# Designing a minibinder against an Afipia LexA DNA-binding domain protein

A helical protein surface that mixes hydrophobic patches with polar and charged groups sets two demands at once: a binder must cover the patches closely, and it must find partners for the polar groups it takes away from water. Here the surface belongs to a LexA repressor DNA-binding domain-containing protein from a species of Afipia, and the binder has 67 residues. All structures and binding effects below are computed, not measured.

Target sequence: MNATARTVQFGLTPRQQECLDAIKAHIATHHCAPTRGELADALGLRSKGHVNLMLASLEARGWIKVQPNAARAIVVLSKTDDDLSPAVEAALQAHCERTGERRADIINDAVMLFLDGVAYDGDDL

Starting binder: SLQELFARFADFMADNFDDPFSEGELEDMFRRFMREKVGEPLSEEEEEALMEMMLNRFRAQMRRLNQ

Backbone model:
């Protein structure tokens, strides 16, 4: 198991969680991202301005990415969990800058190394 | 962390505004956010520097979202 145990919802309000769930549900059903209008309808909101502010919050927390100038450009970032402590984040950034390695590669390798170590140390000895 | 603080500020804006806001309103809202949700005293120089950085990031994000 490589899920983060530190936090599940970094400051998401129940309303923002509802927004994220609506985006996921729309993609699951229609195989494309909702428009701002479709999302407003799903959440009972009267304005696209409200939707944009909610999307700003979700994007700032790393749950989605929104491409400019496109109605269906909301991408859910659900599989990459990089909710690292500030100290770990700083060390990782410094390492990446020093070595040229990609952040995602380092995280993948560290998780795989830990899982391999747990499997061999805990059961076979 | 600055990333977490920015996300909390974006949440605060979403809770308090429905419409476009003026530059003066944005600065007032940041000062209110720091007072109400953070509560840590900063020197005037520290708060001004933090405000400039956070508002510039927020403006860039909203500009991108409004395109």
């Amino acid at each position: 198991m490589n899920a983060t145990a530190r936090t599940v919802q970094f400051g998401l309000t129940p309303r923002q969680q509802e927004c994220l769930d609506a985006i996921k549900a729309h993609i699951a059903t229609h195989h494309c991202a909702p428009t701002r209008g479709e999302l407003a309808d799903a959440l009972g909101l009267r304005s696209k301005g409200h939707v944009n502010l909610m999307l700003a919050s979700l994007e700032a927390r790393g749950w989605i990415k929104v491409q400019p100038n496109a109605a269906r450009a909301i991408v859910v970032l659900s599989k990459t969990d990089d909710d690292l402590s500030p100290a770990v984040e700083a060390a990782l950034q410094a390492h990446c800058e020093r070595t040229g390695e990609r952040r995602a590669d380092i995280i993948n390798d560290a998780v795989m190394l830990f899982l391999d170590g747990v499997a061999y140390d805990g059961d076979d000895l | 962390s600055l990333q977490e603080l920015f996300a909390r500020f974006a949440d605060f804006m979403a809770d308090n505004f429905d419409d476009p806001f003026s530059e003066g309103e944005l600065e007032d809202m940041f000062r209110r956010f720091m007072r109400e949700k953070v509560g840590e005293p900063l020197s005037e120089e520290e708060e001004e520097a933090l405000m400039e950085m956070m508002l510039n990031r927020f403006r860039a994000q909203m500009r991108r979202l409004n395109q």

Each variant is built on the current lead and compared with it. The starting binder, the first lead, has no reliably modelled position on the target.

## Along the binder's first and third helices

The first variant combines N16Q in helix 1 with Q61L in helix 3, where neither original residue can be assigned a contact. For this pair, predicted binding to the target is lower. The variant's placement is also uncertain, so contacts offer no explanation, and both mutations are dropped.

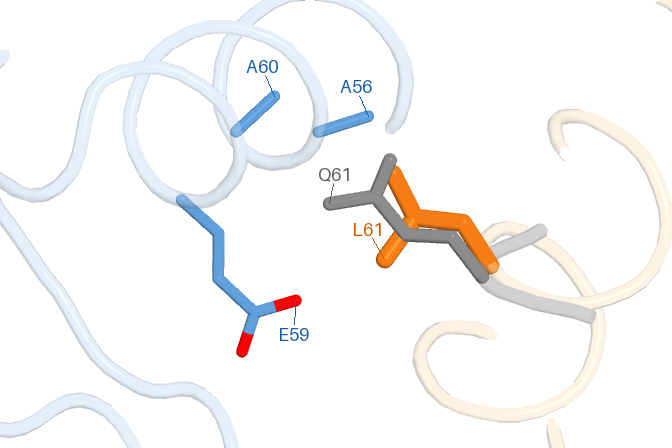
Q61L near target Ala56, Glu59 and Ala60, with the old side chain gray, the new one orange and target residues blue. In every panel, a dashed line is a polar contact in that particular model; a bond that most other predictions lack is treated as absent in the text.

A10V enlarges a helix 1 alanine, again with no known partner. When it is introduced, the complex is predicted to be tighter. The binder now takes a defined position, with Val10 against target Ala56 and Ser57. Those small side chains plausibly leave room that valine fills better than alanine. This variant becomes the current lead.

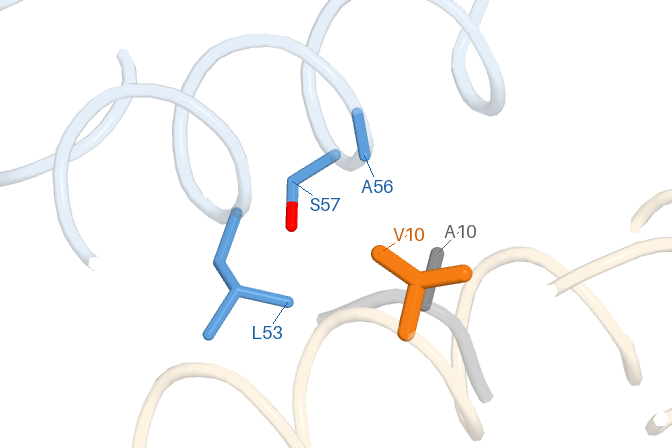
A10V with target Leu53, Ala56 and Ser57.

In the lead, binder Gln3 rests on target Phe10, and binder Met62 lies against target Asn52 and Leu53. Consider Q3V with M62Y. Relative to the current lead, predicted affinity is lowered, and the binding position becomes uncertain. A rigid tyrosine ring may not fit where flexible methionine does, though the valine could equally be responsible.

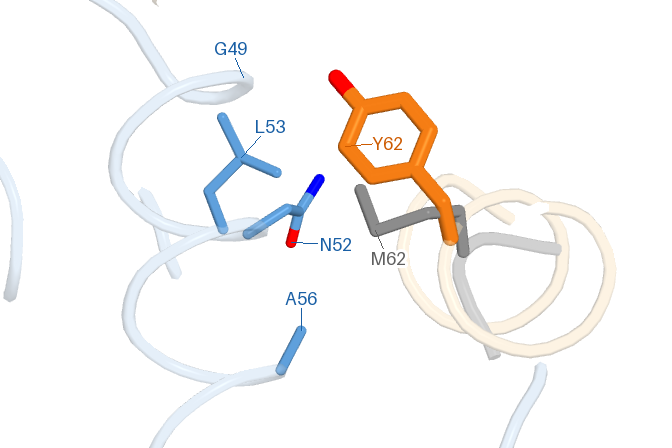
M62Y with target Gly49, Asn52, Leu53 and Ala56.

E4Q and N66F alter binder Glu4, which touches target Phe10, and binder Asn66, which hydrogen-bonds to target Asn52. For these mutations, computed binding is lower, with no dependable model of the complex. Phenylalanine cannot make asparagine's side-chain hydrogen bond, a possible cost that is not separated from the charge removed at position 4.

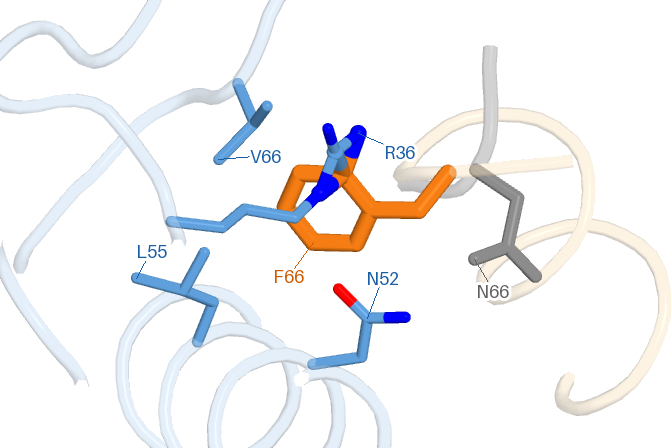
N66F with target Arg36, Asn52, Leu55 and Val66.

## Around target Leu53 and Ala60

Binder Ala14 sits against target Leu53. When A14V is introduced alone, the modelled complex is weaker and the binder's placement is no longer clear. The substitution that helps at position 10 thus fails one helical turn away. Valine branches right next to the backbone, and this spot may lack room for such a shape.

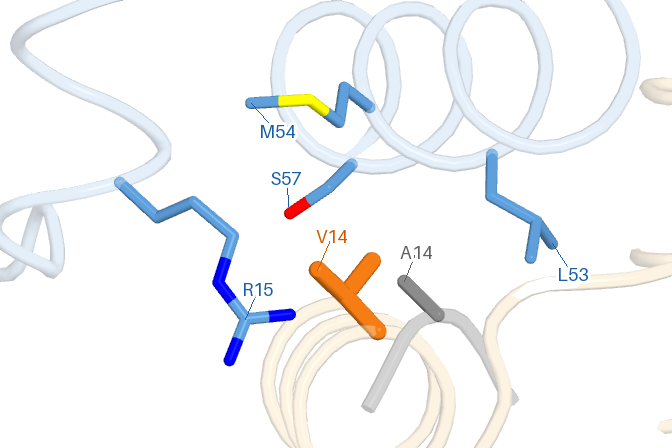
A14V with target Arg15, Leu53, Met54 and Ser57.

The same Ala14 is changed along with binder Gln61, which touches target Ala56 and hydrogen-bonds to its backbone and to target Glu59. Consider A14M with Q61D. Predicted affinity is neither clearly raised nor lowered. Met14 reaches target His50, Leu53 and Met54, while Asp61 keeps no lasting contact. New hydrogen bonds join binder Gln3 to the backbone of target Ala60, and the backbone of binder Phe17 to target His50. Gains and losses may cancel, and the lead is unchanged.

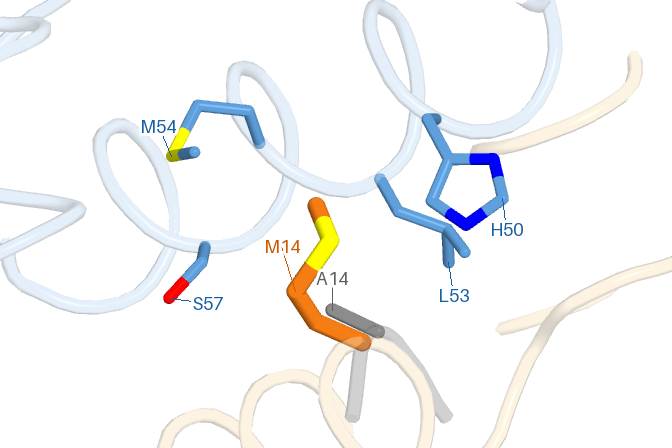
A14M with target His50, Leu53, Met54 and Ser57.

A7T and D11N act on the middle of helix 1. Binder Ala7 touches target Ala60, while binder Asp11 hydrogen-bonds to target Gln16 and Ser57 and forms a salt bridge with target Arg61. For this pair, predicted binding is much lower, and no trustworthy arrangement emerges. Asparagine keeps aspartate's shape but not its charge, so loss of the salt bridge is a plausible cause, although threonine may contribute.

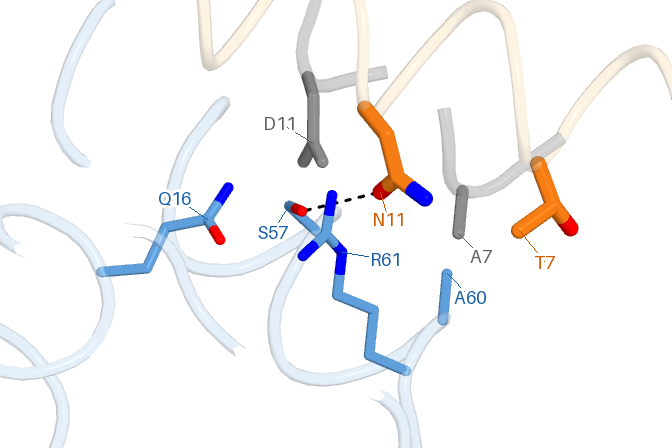
D11N and A7T with target Gln16, Ser57, Ala60 and Arg61.

A14M returns, now with L65I. Binder Ala14 touches target Leu53; binder Leu65 lies among target Asn52, Ala56 and Val66, with its backbone hydrogen-bonded to target Arg36. When both mutations are introduced, the complex is predicted to be weaker, and its geometry is unresolved. Both new side chains remain hydrophobic, so shape may be the issue, but neither can be singled out.

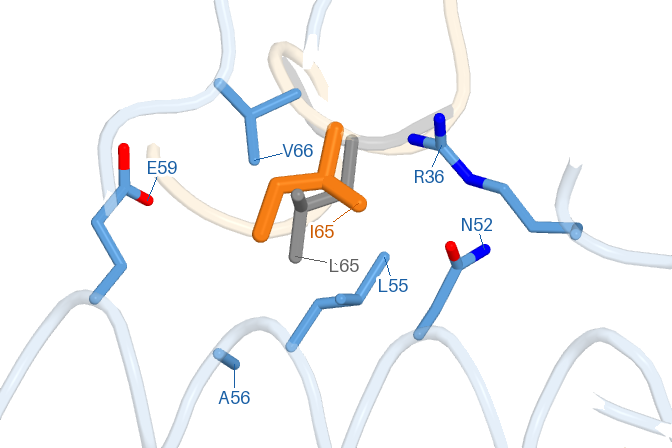
L65I, laid onto the lead's pose, with target Arg36, Asn52, Leu55, Ala56, Glu59 and Val66.

Binder Phe6 and Ala7 both touch target Ala60. Consider F6Q with A7V. Relative to the current lead, computed affinity is about the same. Gln6 makes no persistent contact, whereas Val7 reaches target Phe10, Ala60 and Arg61. Farther along, binder Asp18 gains a hydrogen bond and contact with target His50, and binder Phe17 leaves target Gly49 and Leu53. The interface seems to trade contacts without net benefit, and the pair is not kept.

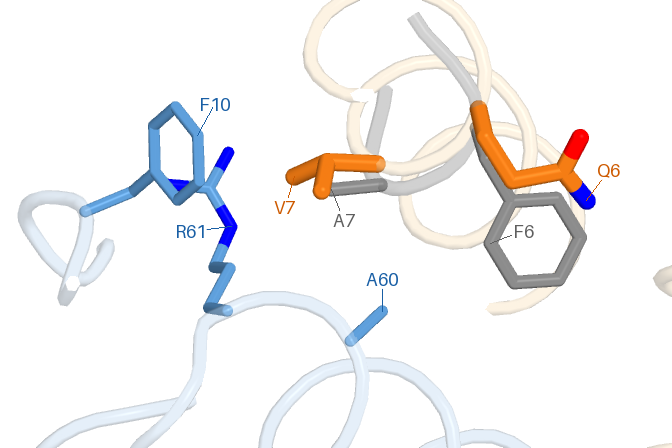
A7V and F6Q with target Phe10, Ala60 and Arg61.

A14V is paired with F17T. Binder Ala14 touches target Leu53, and binder Phe17, in the following loop, covers target Gly49, His50 and Leu53. For this combination, predicted binding is lower, with the binder's location in doubt. Threonine offers far less hydrophobic surface than phenylalanine, but A14V is already unfavorable alone, so little can be concluded about position 17.

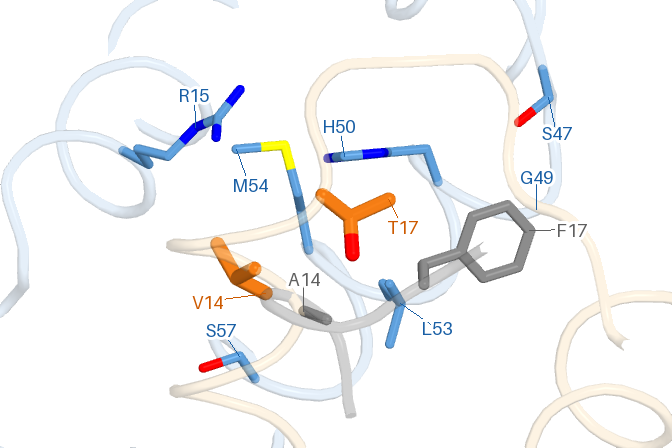
A14V and F17T with target Arg15, Gly49, His50, Leu53, Met54 and Ser57.

## The edges of the interface and the end of helix 3

E4Y replaces the binder glutamate beside target Phe10, and D18E lengthens a binder loop residue that has no regular partner. When they are introduced, the modelled complex is tighter. Tyr4 lies against target Phe10, and Glu18 still makes no lasting contact. An aromatic ring should suit a phenylalanine neighbor better than a carboxylate does, though the two mutations are not separated. Both enter the current lead.

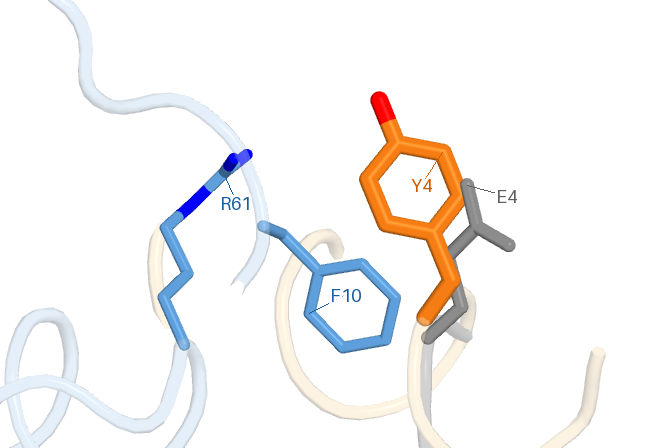
E4Y with target Phe10 and Arg61.

Binder Ala14 still meets target Leu53, and binder Leu65 still sits among target Asn52, Ala56 and Val66. Consider A14T with L65E. Predicted affinity is greatly lowered, and the complex has no well-defined arrangement. Glutamate would put a charge into a largely nonpolar niche, while threonine repeats valine's branching at position 14. Either or both could be responsible.

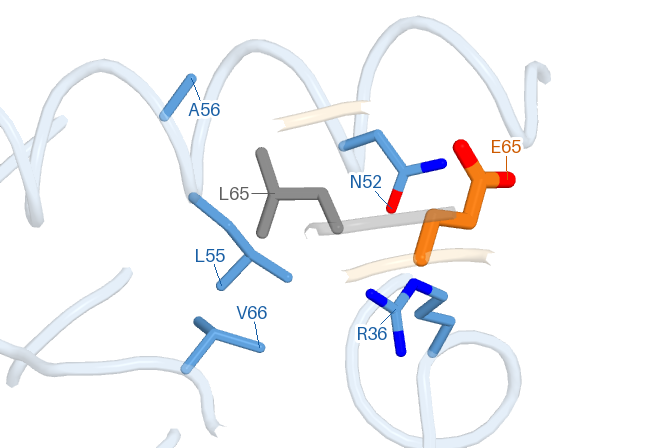
L65E, laid onto the lead's pose, with target Arg36, Asn52, Leu55, Ala56 and Val66.

L65V shortens the binder leucine in that niche, and Q67A trims the binder's terminal glutamine, which only grazes target Pro68 and Asn69. For this pair, computed binding is lower. Val65 retains all of leucine's partners, including the backbone hydrogen bond to target Arg36, and Ala67 settles against target Pro68 and Asn69. The contacts do not explain the decline, though valine may fill the niche less completely.

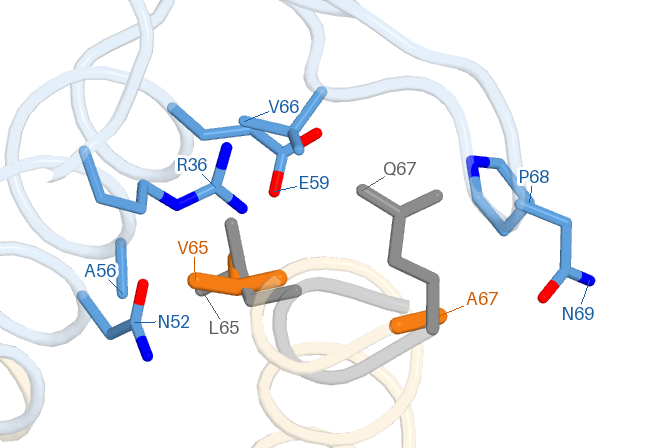
L65V and Q67A with target Arg36, Asn52, Ala56, Val66, Pro68 and Asn69.

R64H and Q67H change that same terminal glutamine and binder Arg64, which forms a salt bridge with target Glu59 despite lying near the like charge of target Lys65. When both histidines are introduced, the complex is predicted to be much weaker. His64 hydrogen-bonds to the backbone of target Val66 and touches target Val66, Gln67 and Pro68, while His67 holds no contact. Binder Leu65 gains target Leu55, but binder Ala14 loses target Leu53. The new contacts may be poor compensation for the missing salt bridge.

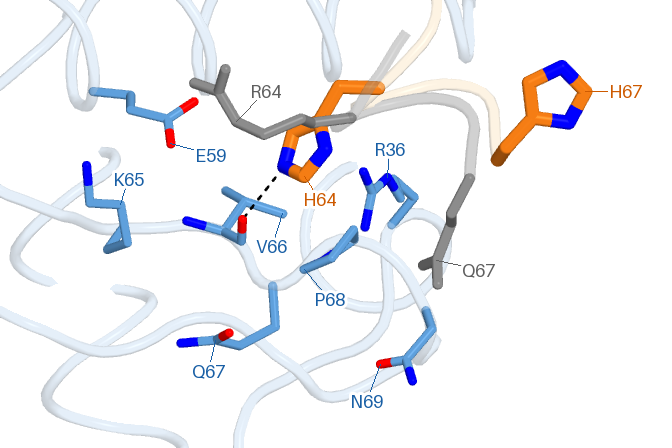
R64H and Q67H with target Arg36, Glu59, Lys65, Val66, Gln67, Pro68 and Asn69.

## The binder's loop and the flanking helix contacts

Binder Glu18 has no consistent partner on the target. Consider E18A. Relative to the current lead, predicted affinity is essentially unchanged. Ala18 is likewise unengaged, and binder Arg64 picks up a contact with target Pro68. The glutamate side chain appears to contribute little, but with no advantage to removing it, it stays in the lead.

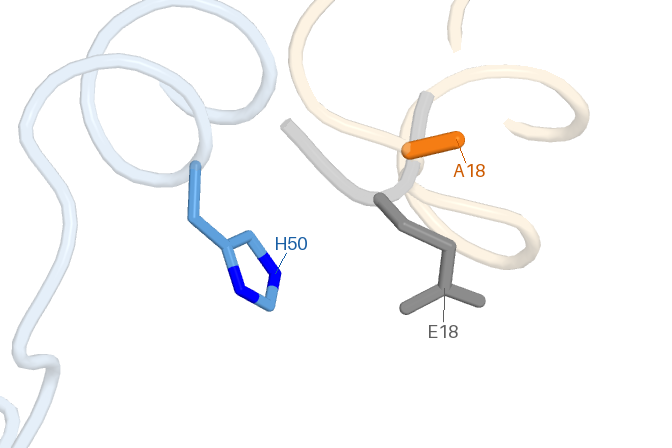
E18A with target His50.

F6M and A14K replace the binder residues that touch target Ala60 and Leu53, respectively. For these mutations, predicted binding is far lower, and the binder cannot be placed with confidence. Lysine would bring a charge against a hydrophobic leucine, near a target face that already carries arginines. That is a reasonable suspect, but the loss of the Phe6 ring may add to it.

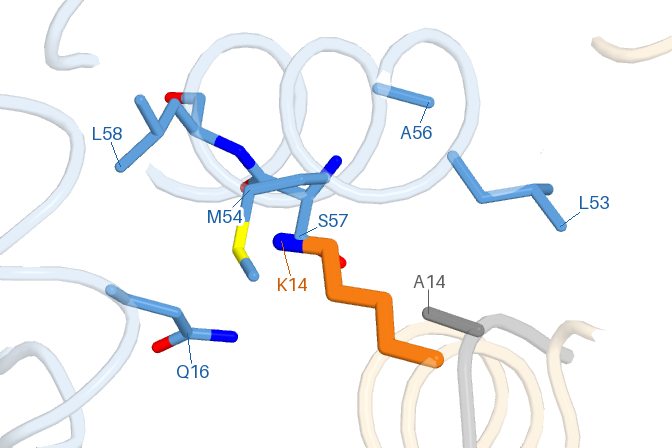
A14K, laid onto the lead's pose, with target Gln16, Leu53, Met54, Ala56, Ser57 and Leu58.

R64D reverses the charge of the binder arginine that pairs with target Glu59 and sits near target Lys65. When it is introduced alone, the modelled complex is much weaker and loses its defined geometry. Aspartate might have suited the lysine, but it cannot bridge to the glutamate and may repel it. Together with the histidine variant, this suggests that position 64 needs a long, positive side chain.

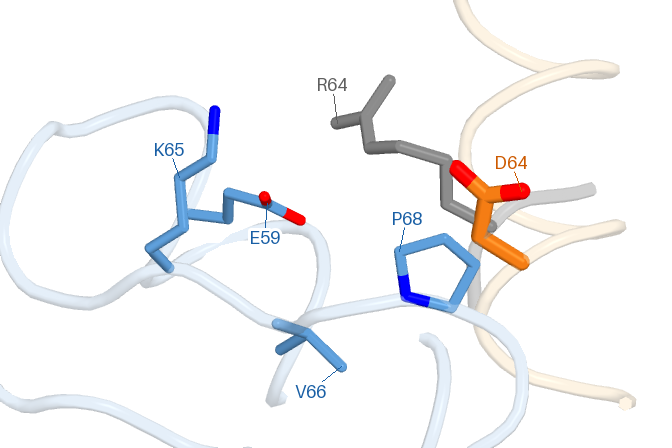
R64D with target Glu59, Lys65, Val66 and Pro68.

Binder Gln3 touches target Phe10, and binder Leu65 occupies the niche formed by target Asn52, Ala56 and Val66. Consider Q3D with L65I. Relative to the current lead, predicted affinity is raised, and both are carried forward. Asp3 and Ile65 keep their predecessors' partners, and binder Arg64 gains target Pro68, as it does with E18A to no benefit. Contacts therefore explain little. Aspartate may stabilize the start of helix 1, or isoleucine may fit more snugly, although L65I fares worse alongside A14M in an earlier lead.

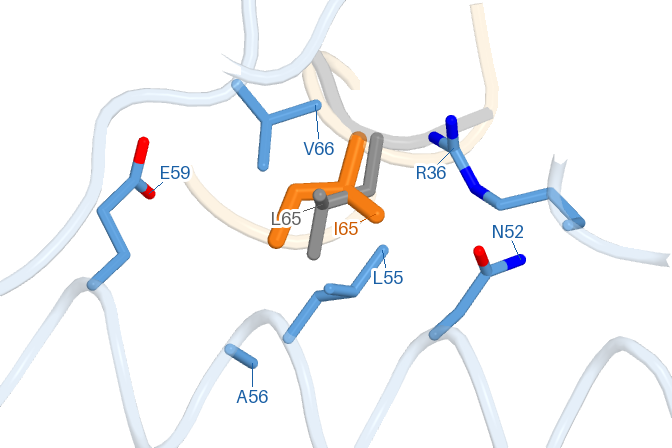
L65I with target Arg36, Asn52, Leu55, Ala56, Glu59 and Val66.

A14V is combined with D19V, changing the binder alanine against target Leu53 and a loop aspartate with no stable target contact. For this pair, computed binding is much lower, and the binder's position is unresolved. This agrees with the other Val14 variants. Removing Asp19 may also disturb the loop, but that effect is not isolated.

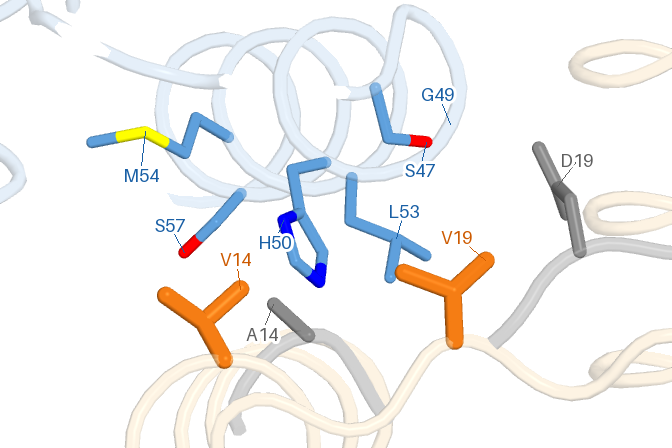
A14V and D19V with target Ser47, Gly49, His50, Leu53, Met54 and Ser57.

## What this target wants from a binder

The best design carries Q3D, E4Y, A10V, D18E and L65I. It is predicted to bind far better than the starting binder, through a confidently modelled interface.

Final binder: SLDYLFARFVDFMADNFEDPFSEGELEDMFRRFMREKVGEPLSEEEEEALMEMMLNRFRAQMRRINQ

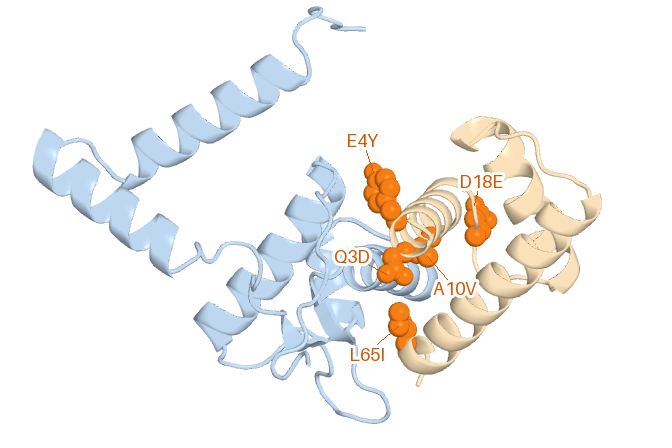
The whole final complex, with the target pale blue, the binder pale orange and side chains that differ from the start as orange spheres.

The predictions favor a hydrophobic center fitted closely to the target's helix. Valine at binder position 10, against target Ala56 and Ser57, is the only gain traced to a single mutation. Target Leu53 is covered by binder Ala14, Phe21, Phe58 and Met62, and target Ala60 by binder Phe6 and Ala7. At binder position 65, leucine or isoleucine suits the niche beside target Val66. At the edge, binder Asp3 and Tyr4 meet target Phe10, though each arrives with a second mutation.

Around that center, the predictions favor complementary polar groups: above all binder Arg64 opposite target Glu59 and, on less direct evidence, binder Asp11 opposite target Arg61, Gln16 and Ser57. Binder Gln61 and Asn66 add hydrogen bonds to target Glu59 and Asn52, respectively, while binder position 18 appears permissive.

The clearest things to avoid are an acid at binder position 64 and valine at position 14, where alanine is safest and methionine is tolerated in only one pairing. Paired mutations also caution against threonine or lysine at 14, glutamate or valine at 65, aromatic rings at 62 and 66, and removing the charge at 11.